# Nanobody changes at a basic site on the bacterial ribonuclease P protein

This site on the protein component of bacterial ribonuclease P mixes flexible, positively charged lysine and arginine side chains with small polar groups and exposed hydrophobic residues. A binder has to cover the nonpolar surface while making up for the water it strips from the charged and polar groups nearby.

Target sequence: MKSIYRLKKNYQYNYVYKHSQSVADNYFVLLYTKSNVKQTKFGFSVSKKFGHAVQRNRIRRQMKAAVSGLIDEVKCGYNAIFIPRKSEPYDYATIVDSFRKLLARAEMLQ

The binder is a nanobody (VHH) with this starting sequence: DVQLVESGGGLVQPGGSLRLSCAASESISSDYPMAWYRQGPGEQRELVAVIIARGNPNYADSVKGRFTISRDNAKNMVYLLMSNLRPEDTAVYYCNRIAGEPWGQGTQVTVSS

The two are predicted to dock like this:
Amino acid sequence: MKSIYRLKKNYQYNYVYKHSQSVADNYFVLLYTKSNVKQTKFGFSVSKKFGHAVQRNRIRRQMKAAVSGLIDEVKCGYNAIFIPRKSEPYDYATIVDSFRKLLARAEMLQ
Amino acid sequence: DVQLVESGGGLVQPGGSLRLSCAASESISSDYPMAWYRQGPGEQRELVAVIIARGNPNYADSVKGRFTISRDNAKNMVYLLMSNLRPEDTAVYYCNRIAGEPWGQGTQVTVSS
Repeated sequence: MKSIYRLKKNYQYNYVYKHSQSVADNYFVLLYTKSNVKQTKFGFSVSKKFGHAVQRNRIRRQMKAAVSGLIDEVKCGYNAIFIPRKSEPYDYATIVDSFRKLLARAEMLQ
Repeated sequence: DVQLVESGGGLVQPGGSLRLSCAASESISSDYPMAWYRQGPGEQRELVAVIIARGNPNYADSVKGRFTISRDNAKNMVYLLMSNLRPEDTAVYYCNRIAGEPWGQGTQVTVSS
């Protein structure tokens, strides 16, 4: 995923945590807030209680790939964080479907 | 760092109720999302409830309609009210700020037939 689409710094994550609305399904929670920045940015928050490092890294890679595949459908001007409920949710197609539905509920799709 | 201590677990019969408490060592802004997680025997950890700064809480489907997360910011407390408990709710329950550290020791809930 290109770095222009990523939340990188703790203060960016903390801002979303403090100011966000949320939508969720069985697999993910999406926290989001409107911003005046040009490009929507995404972060990913995977708790250490979620699983082993390999499992956490796998779900992070899957989430990044899912956002990369959807990025052209996403509106500008948001900061958002995806949070998995489990370390191994359903297959990759399920992740993409969940992300698209959650982004739609957040009114973040073009 | 905020320290979080979970309490209120115990042994309960199926159909019973428990209220879990999460005490914070210092004031936590009501603007931070708080969460309850659980891990049952031989199971992966799962996020079961989230309370956000502004809006309705979110729940896993397995507990929706039976569990209620709430907070009392004046007392620095987060609660999980569990009702109509089932054996599959047996787990160690943990609370934290979302993506927060460190973690407490948790509180054991056992639902035995």

All structures and outcomes here are computed by a model, not measured. Residues are numbered sequentially along each chain, without an antibody numbering scheme. Each mutant is made from, and compared with, the best design so far, called the baseline.

In the starting model, the binder's CDR1 and CDR3 loops meet at target Tyr17, and CDR2 lies along the stretch from target Gln21 to Ala24. The framework also takes part, reaching target Lys49 and the loop from Arg85 to Ser87.

1. R54K, in CDR2, is computed to be unfavorable. Binder Arg54 only grazes target Lys18 and Ser20, and with lysine there the model cannot place the nanobody reliably. The positive charge is preserved, and such marginal contacts do not explain the setback. The starting design remains the baseline.

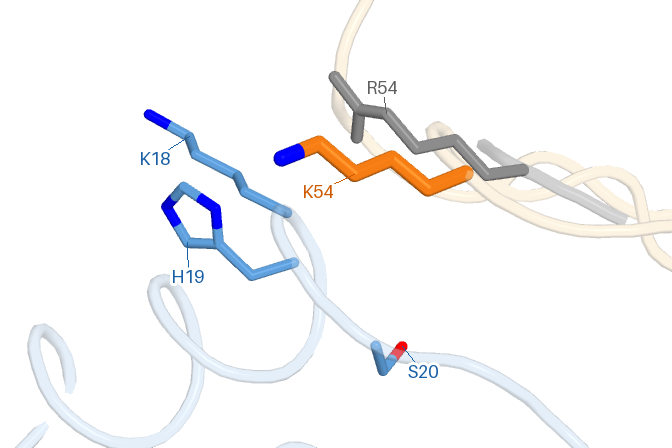
R54K beside target Lys18, His19 and Ser20, with the old side chain in gray, the new one in orange and target residues in blue. Here and below, any dashes link polar atoms that lie close in one sampled model; the description keeps to bonds found in a majority of the models.

2. N58R, also in CDR2, is predicted to be strongly deleterious. Binder Asn58 hydrogen-bonds to target Ser22 and rests against Ala24, whereas the mutant has no dependable binding geometry. Arginine is probably too long to replace a compact amide so close to the target strand, and it brings positive charge to a basic surface.

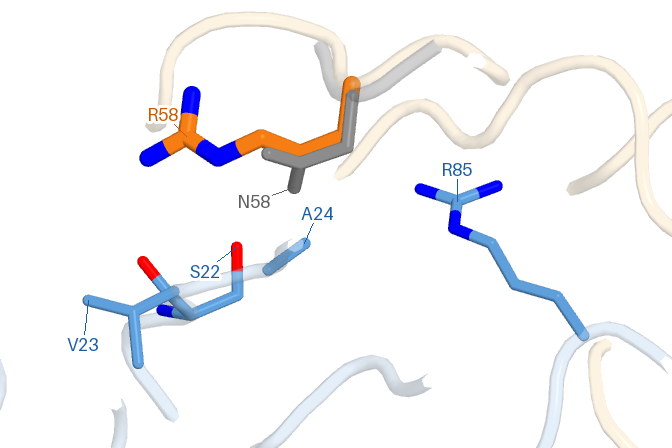
N58R laid onto the baseline pose, with target Ser22, Val23, Ala24 and Arg85.

3. N58D comes out far behind in the prediction. The model no longer settles on a complex, so the bond to target Ser22 has no identifiable replacement. Aspartate is nearly the shape of asparagine but is charged and lacks its hydrogen-bond donor, which suggests that size alone is not enough here.

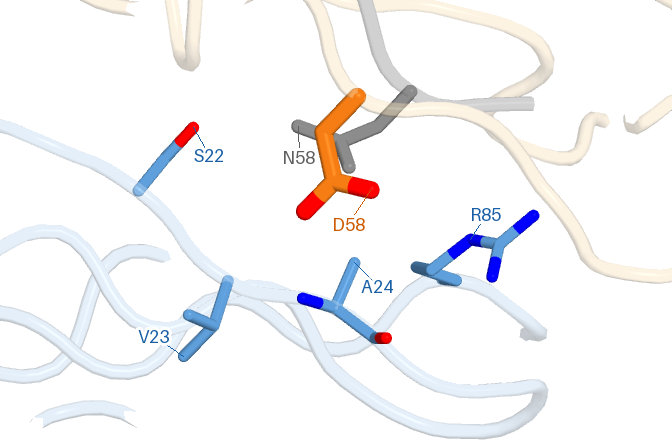
N58D near target Ser22, Val23, Ala24 and Arg85.

4. P33Y, in CDR1, is expected to hurt greatly. Binder Pro33 sits against the ring of target Tyr17, while the mutant's placement is uncertain. Proline offers a compact nonpolar surface and restrains the backbone, so tyrosine may crowd the contact, loosen the loop, or both.

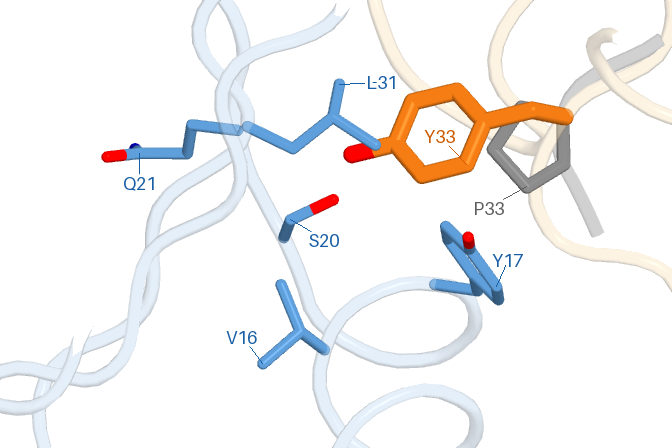
P33Y superimposed on the baseline pose, among target Val16, Tyr17, Ser20, Gln21 and Leu31.

5. With I52T, in CDR2, the nanobody is predicted to bind far better. Binder Ile52 touches target Gln21 and Ser22, and threonine keeps only Gln21. Elsewhere, binder Ala53 now meets target Lys18, and hydrogen bonds involving backbone link binder Val48 to target Arg85 and binder Asp61 to target Asn26. A smaller, more polar side chain may let the whole face seat more closely. This mutant becomes the baseline.

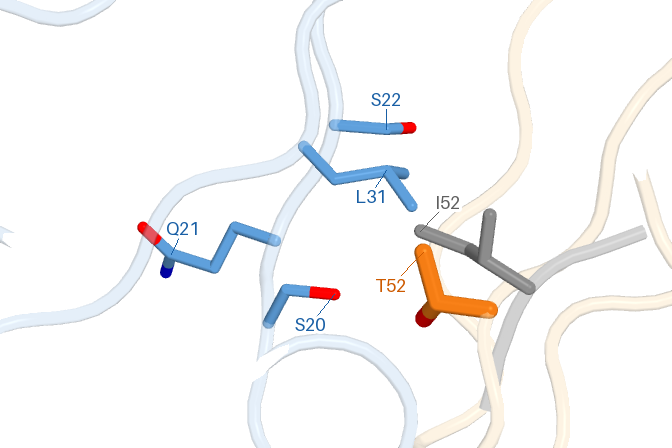
I52T with target Ser20, Gln21, Ser22 and Leu31.

6. R54L in CDR2 and A99T in CDR3 are together computed to be unfavorable. Binder Arg54 now lies against target His19, which leucine only skims. Position 99 shifts from target Ser47 to Tyr17, and binder Thr52 loses target Gln21. A looser CDR2 fit could be responsible, but the two changes cannot be separated, and neither is kept.

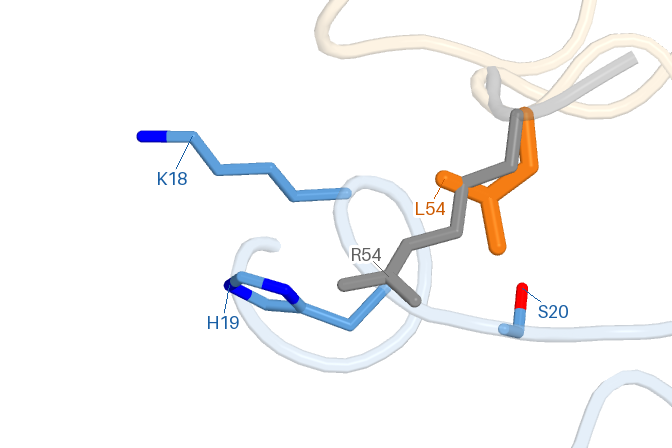
R54L near target Lys18, His19 and Ser20.

7. Y32W, in CDR1, is predicted to be neutral. Tryptophan preserves the tyrosine's contact with target Tyr17 and extends to Asn14 on the same helix. There seems to be room for the larger ring but no net return on it, so the baseline keeps Tyr32.

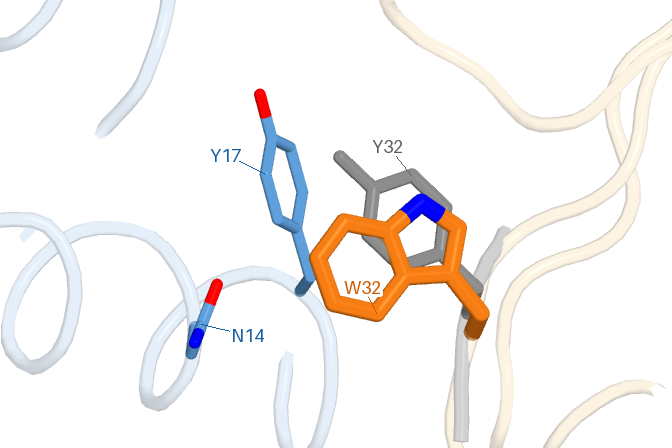
Y32W beside target Asn14 and Tyr17.

8. Y32D is computed to be highly unfavorable. The binder ring that lies against target Tyr17 is gone, and no trustworthy complex emerges. A carboxylate is costly to remove from water and would be a poor partner for an aromatic face, which may matter more than the missing ring.

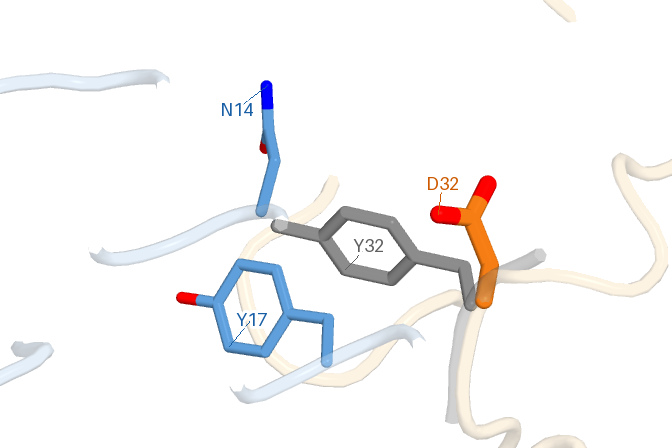
Y32D with target Asn14 and Tyr17.

9. D31E, in CDR1, comes out about level in the prediction. Binder Asp31 leans on target Lys18, while the longer glutamate makes only glancing contact with Tyr17 and Lys18. With the charge conserved, close packing here appears to matter little. Asp31 stays.

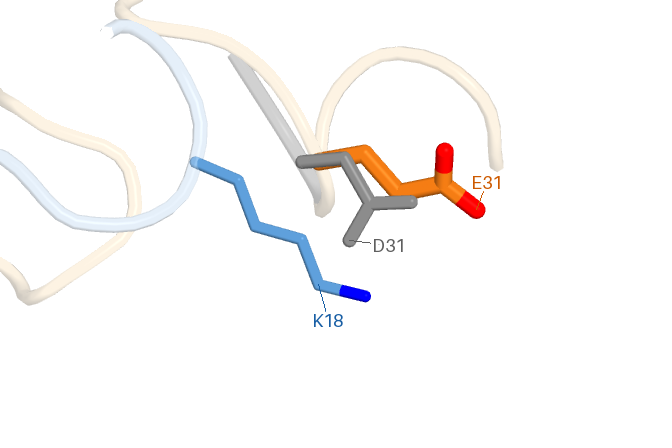
D31E next to target Lys18.

10. Y32S combined with A99K is predicted to be neutral. Binder Ser32 scarcely reaches target Tyr17, and position 99 trades target Ser47 for Ser45. Either the ring at position 32 is dispensable when a small uncharged residue replaces it, or the lysine offsets its loss. The baseline is unchanged.

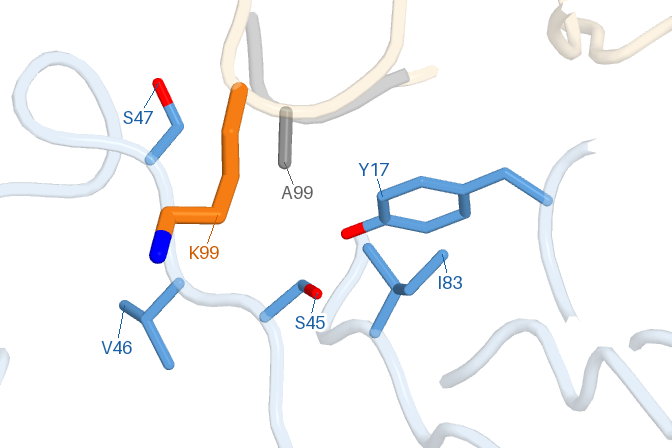
A99K among target Tyr17, Ser45, Val46, Ser47 and Ile83.

11. The mutant carrying Y32N and T52I is predicted to bind far worse. In the baseline, binder Tyr32 contacts target Tyr17 and binder Thr52 contacts target Gln21, but the mutant cannot be positioned with confidence. Undoing the strongly favorable I52T is a plausible cause, although Asn32 may contribute.

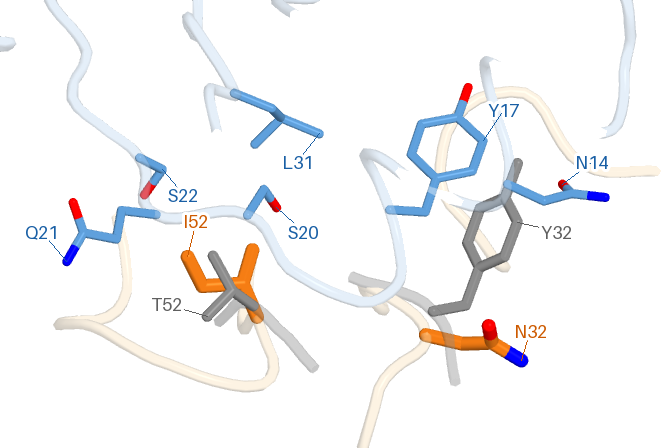
T52I and Y32N with target residues including Asn14, Tyr17, Gln21 and Ser22.

12. E101D, in CDR3, is expected to make little difference. The shorter acid settles against target Lys48, which glutamate only brushes in this baseline, while binder Asn58 loses a hydrogen bond to target Arg85. These shifts may cancel or may both be minor. Glu101 is retained.

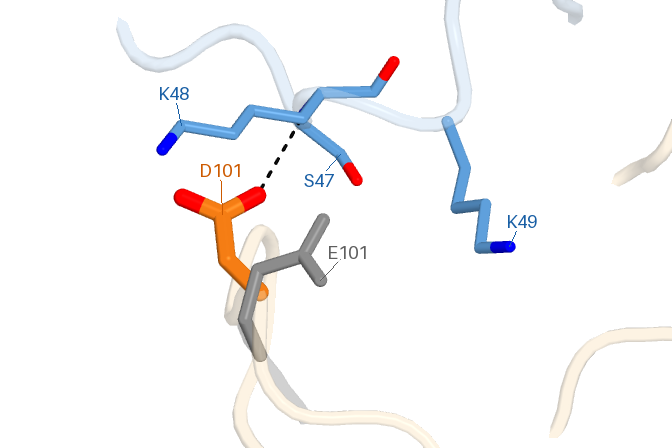
E101D alongside target Ser47, Lys48 and Lys49.

13. N58D, now in the Thr52 background, is again predicted to be strongly deleterious. Binder Asn58 hydrogen-bonds to target Ser22 and Arg85. Aspartate gives up both bonds, instead touching target Val23 and Ala24, bonding to the Ala24 backbone and forming a salt bridge with Arg105. The new ion pair apparently cannot replace the links made by the neutral amide.

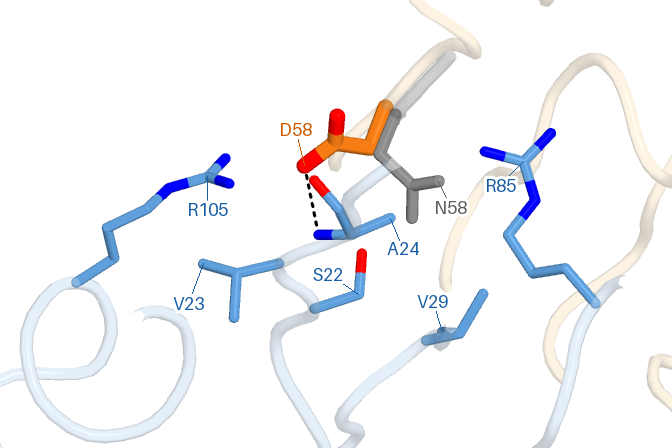
N58D with target Ser22, Val23, Ala24, Val29, Arg85 and Arg105.

14. A53V, in CDR2, comes out ahead in the prediction. Both side chains contact target Lys18, but valine offers more nonpolar surface to the lysine's hydrocarbon stem. Binder Asp31 gains a salt bridge with that lysine, while binder Val48 loses its backbone hydrogen bond to target Arg85. Valine may help hold Lys18 in place, and the change joins the baseline.

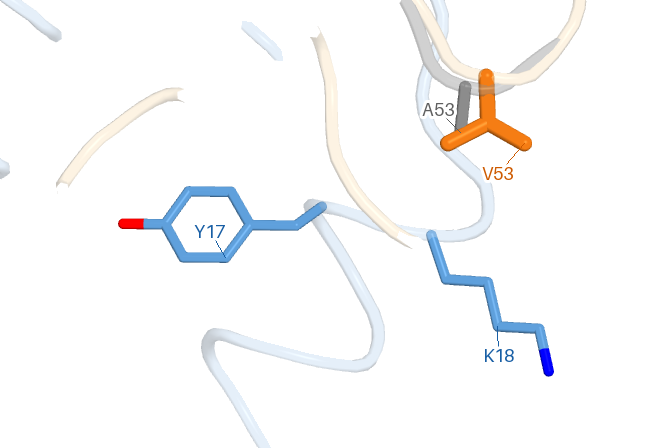
A53V beside target Tyr17 and Lys18.

15. P33V in CDR1 with Y59N in CDR2 is expected to hurt badly. Binder Val33 keeps target Tyr17 and adds Leu31, but position 59 loses its backbone hydrogen bond to target Arg85. Binder Asn58 also lets go of Arg85, binder Asp61 loses a bond to target Asn26, and binder Asp31 no longer packs against target Lys18. New contacts with target Ser22, Val23 and Val29 suggest that the nanobody has shifted, though neither change can be singled out.

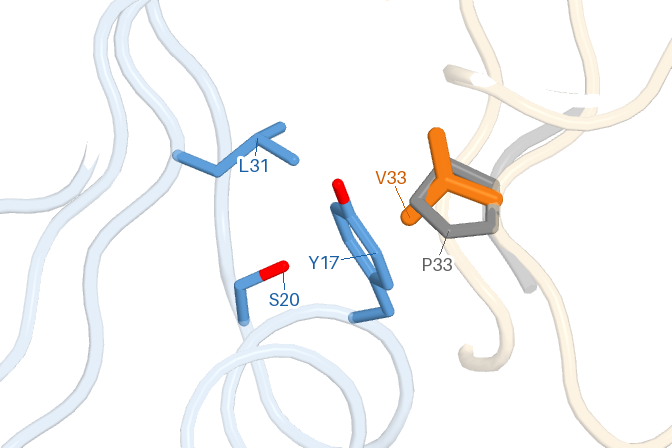
P33V near target Tyr17, Ser20 and Leu31.

16. V50L and R54K, both in CDR2, are together predicted to be beneficial. Position 50 stays at the fringe of target Val29. Binder Lys54 lies against target His19 and hydrogen-bonds to its backbone, where arginine in this baseline makes only faint contact. That bond may help, but R54K alone is computed to be unfavorable in the starting design, so the gain may depend on Leu50 or the earlier CDR2 changes. Both changes are carried forward.

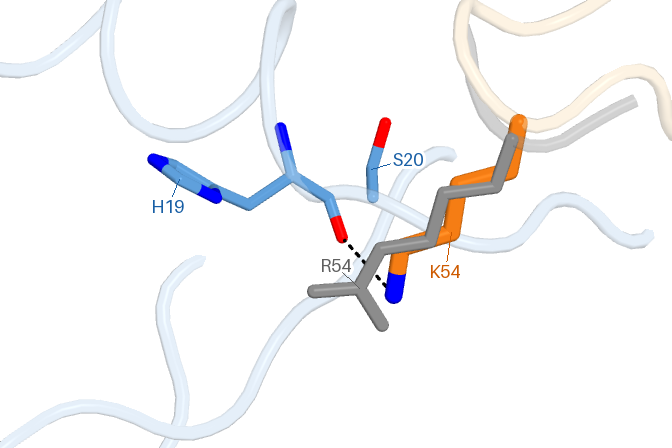
R54K beside target His19 and Ser20.

17. N56D in CDR2 with E101R in CDR3 is computed to be roughly neutral. Position 56 remains peripheral, near target Ser22. Binder Arg101 still touches target Lys48, but the salt bridge gives way to two neighboring positive charges. That bridge may be worth little, as is common for exposed ion pairs, or Asp56 may compensate. Neither change is kept.

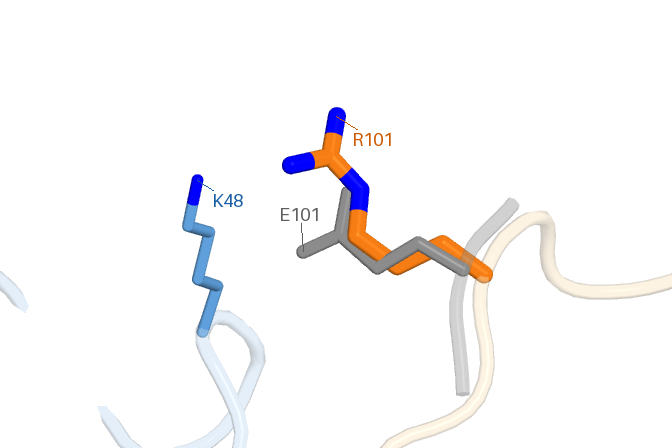
E101R next to target Lys48.

18. P33I in CDR1 with I98S in CDR3 falls far behind in the prediction. Binder Pro33 and Ile98 both contact target Tyr17, and Ile98 also meets target Ile83. The model finds no convincing arrangement for the mutant. Disruption of this hydrophobic cluster is a likely reason, though each change's share is unknown.

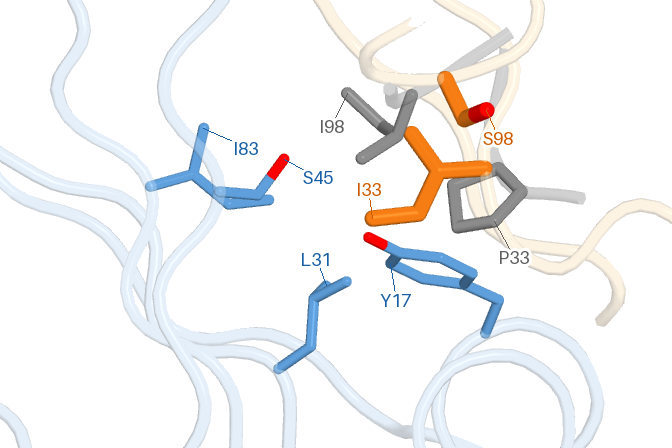
P33I and I98S laid onto the baseline pose, with target Tyr17, Leu31, Ser45 and Ile83.

The best design overall is mutant 16, which carries V50L, I52T, A53V and R54K. Its interface is modelled with confidence, and it is predicted to bind far better than the starting nanobody.

Final sequence: DVQLVESGGGLVQPGGSLRLSCAASESISSDYPMAWYRQGPGEQRELVALITVKGNPNYADSVKGRFTISRDNAKNMVYLLMSNLRPEDTAVYYCNRIAGEPWGQGTQVTVSS

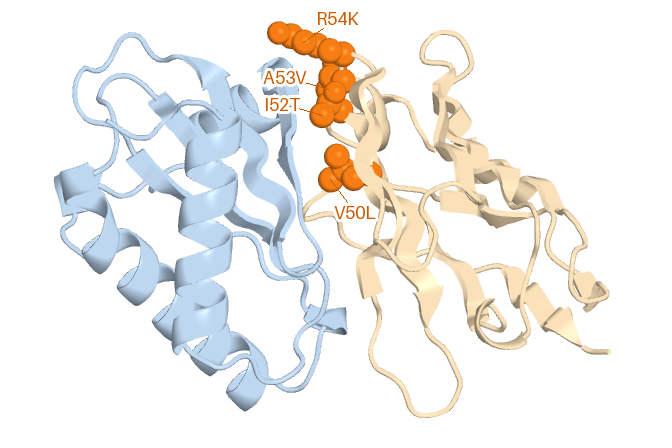
The final complex, with the target in pale blue, the binder in pale orange and side chains that differ from the start as orange spheres.

The predictions favor a binder that covers target Tyr17 with nonpolar side chains and hydrogen-bonds to target Ser22 and Arg85. Binder Pro33 and Ile98 supply much of the cover, and the neutral amide of Asn58 reaches both polar partners. Binder Leu47 and Tyr59 add backbone hydrogen bonds to Arg85, while binder Gln44 and Asp61 bond to target Ser87 and Asn26, respectively. The framework contacts are modelled but untested by any change.

The predicted gains come from CDR2: a small polar threonine at position 52, a compact hydrophobic valine at 53 against target Lys18, and Leu50 with Lys54 as a pair in that background. Binder positions 31 and 101 appear more forgiving despite their salt bridges, and position 32 accepts tryptophan or, alongside Lys99, serine.

The predictions argue against arginine or aspartate at binder position 58, aspartate at 32 and a return to isoleucine at 52. Every mutant that replaces Pro33 also falls far behind, although only tyrosine is tested alone. Basic as this target is, no mutant that introduces an extra acidic residue comes out ahead, so the predictions favor local fit and hydrogen-bond geometry over simply adding opposite charge.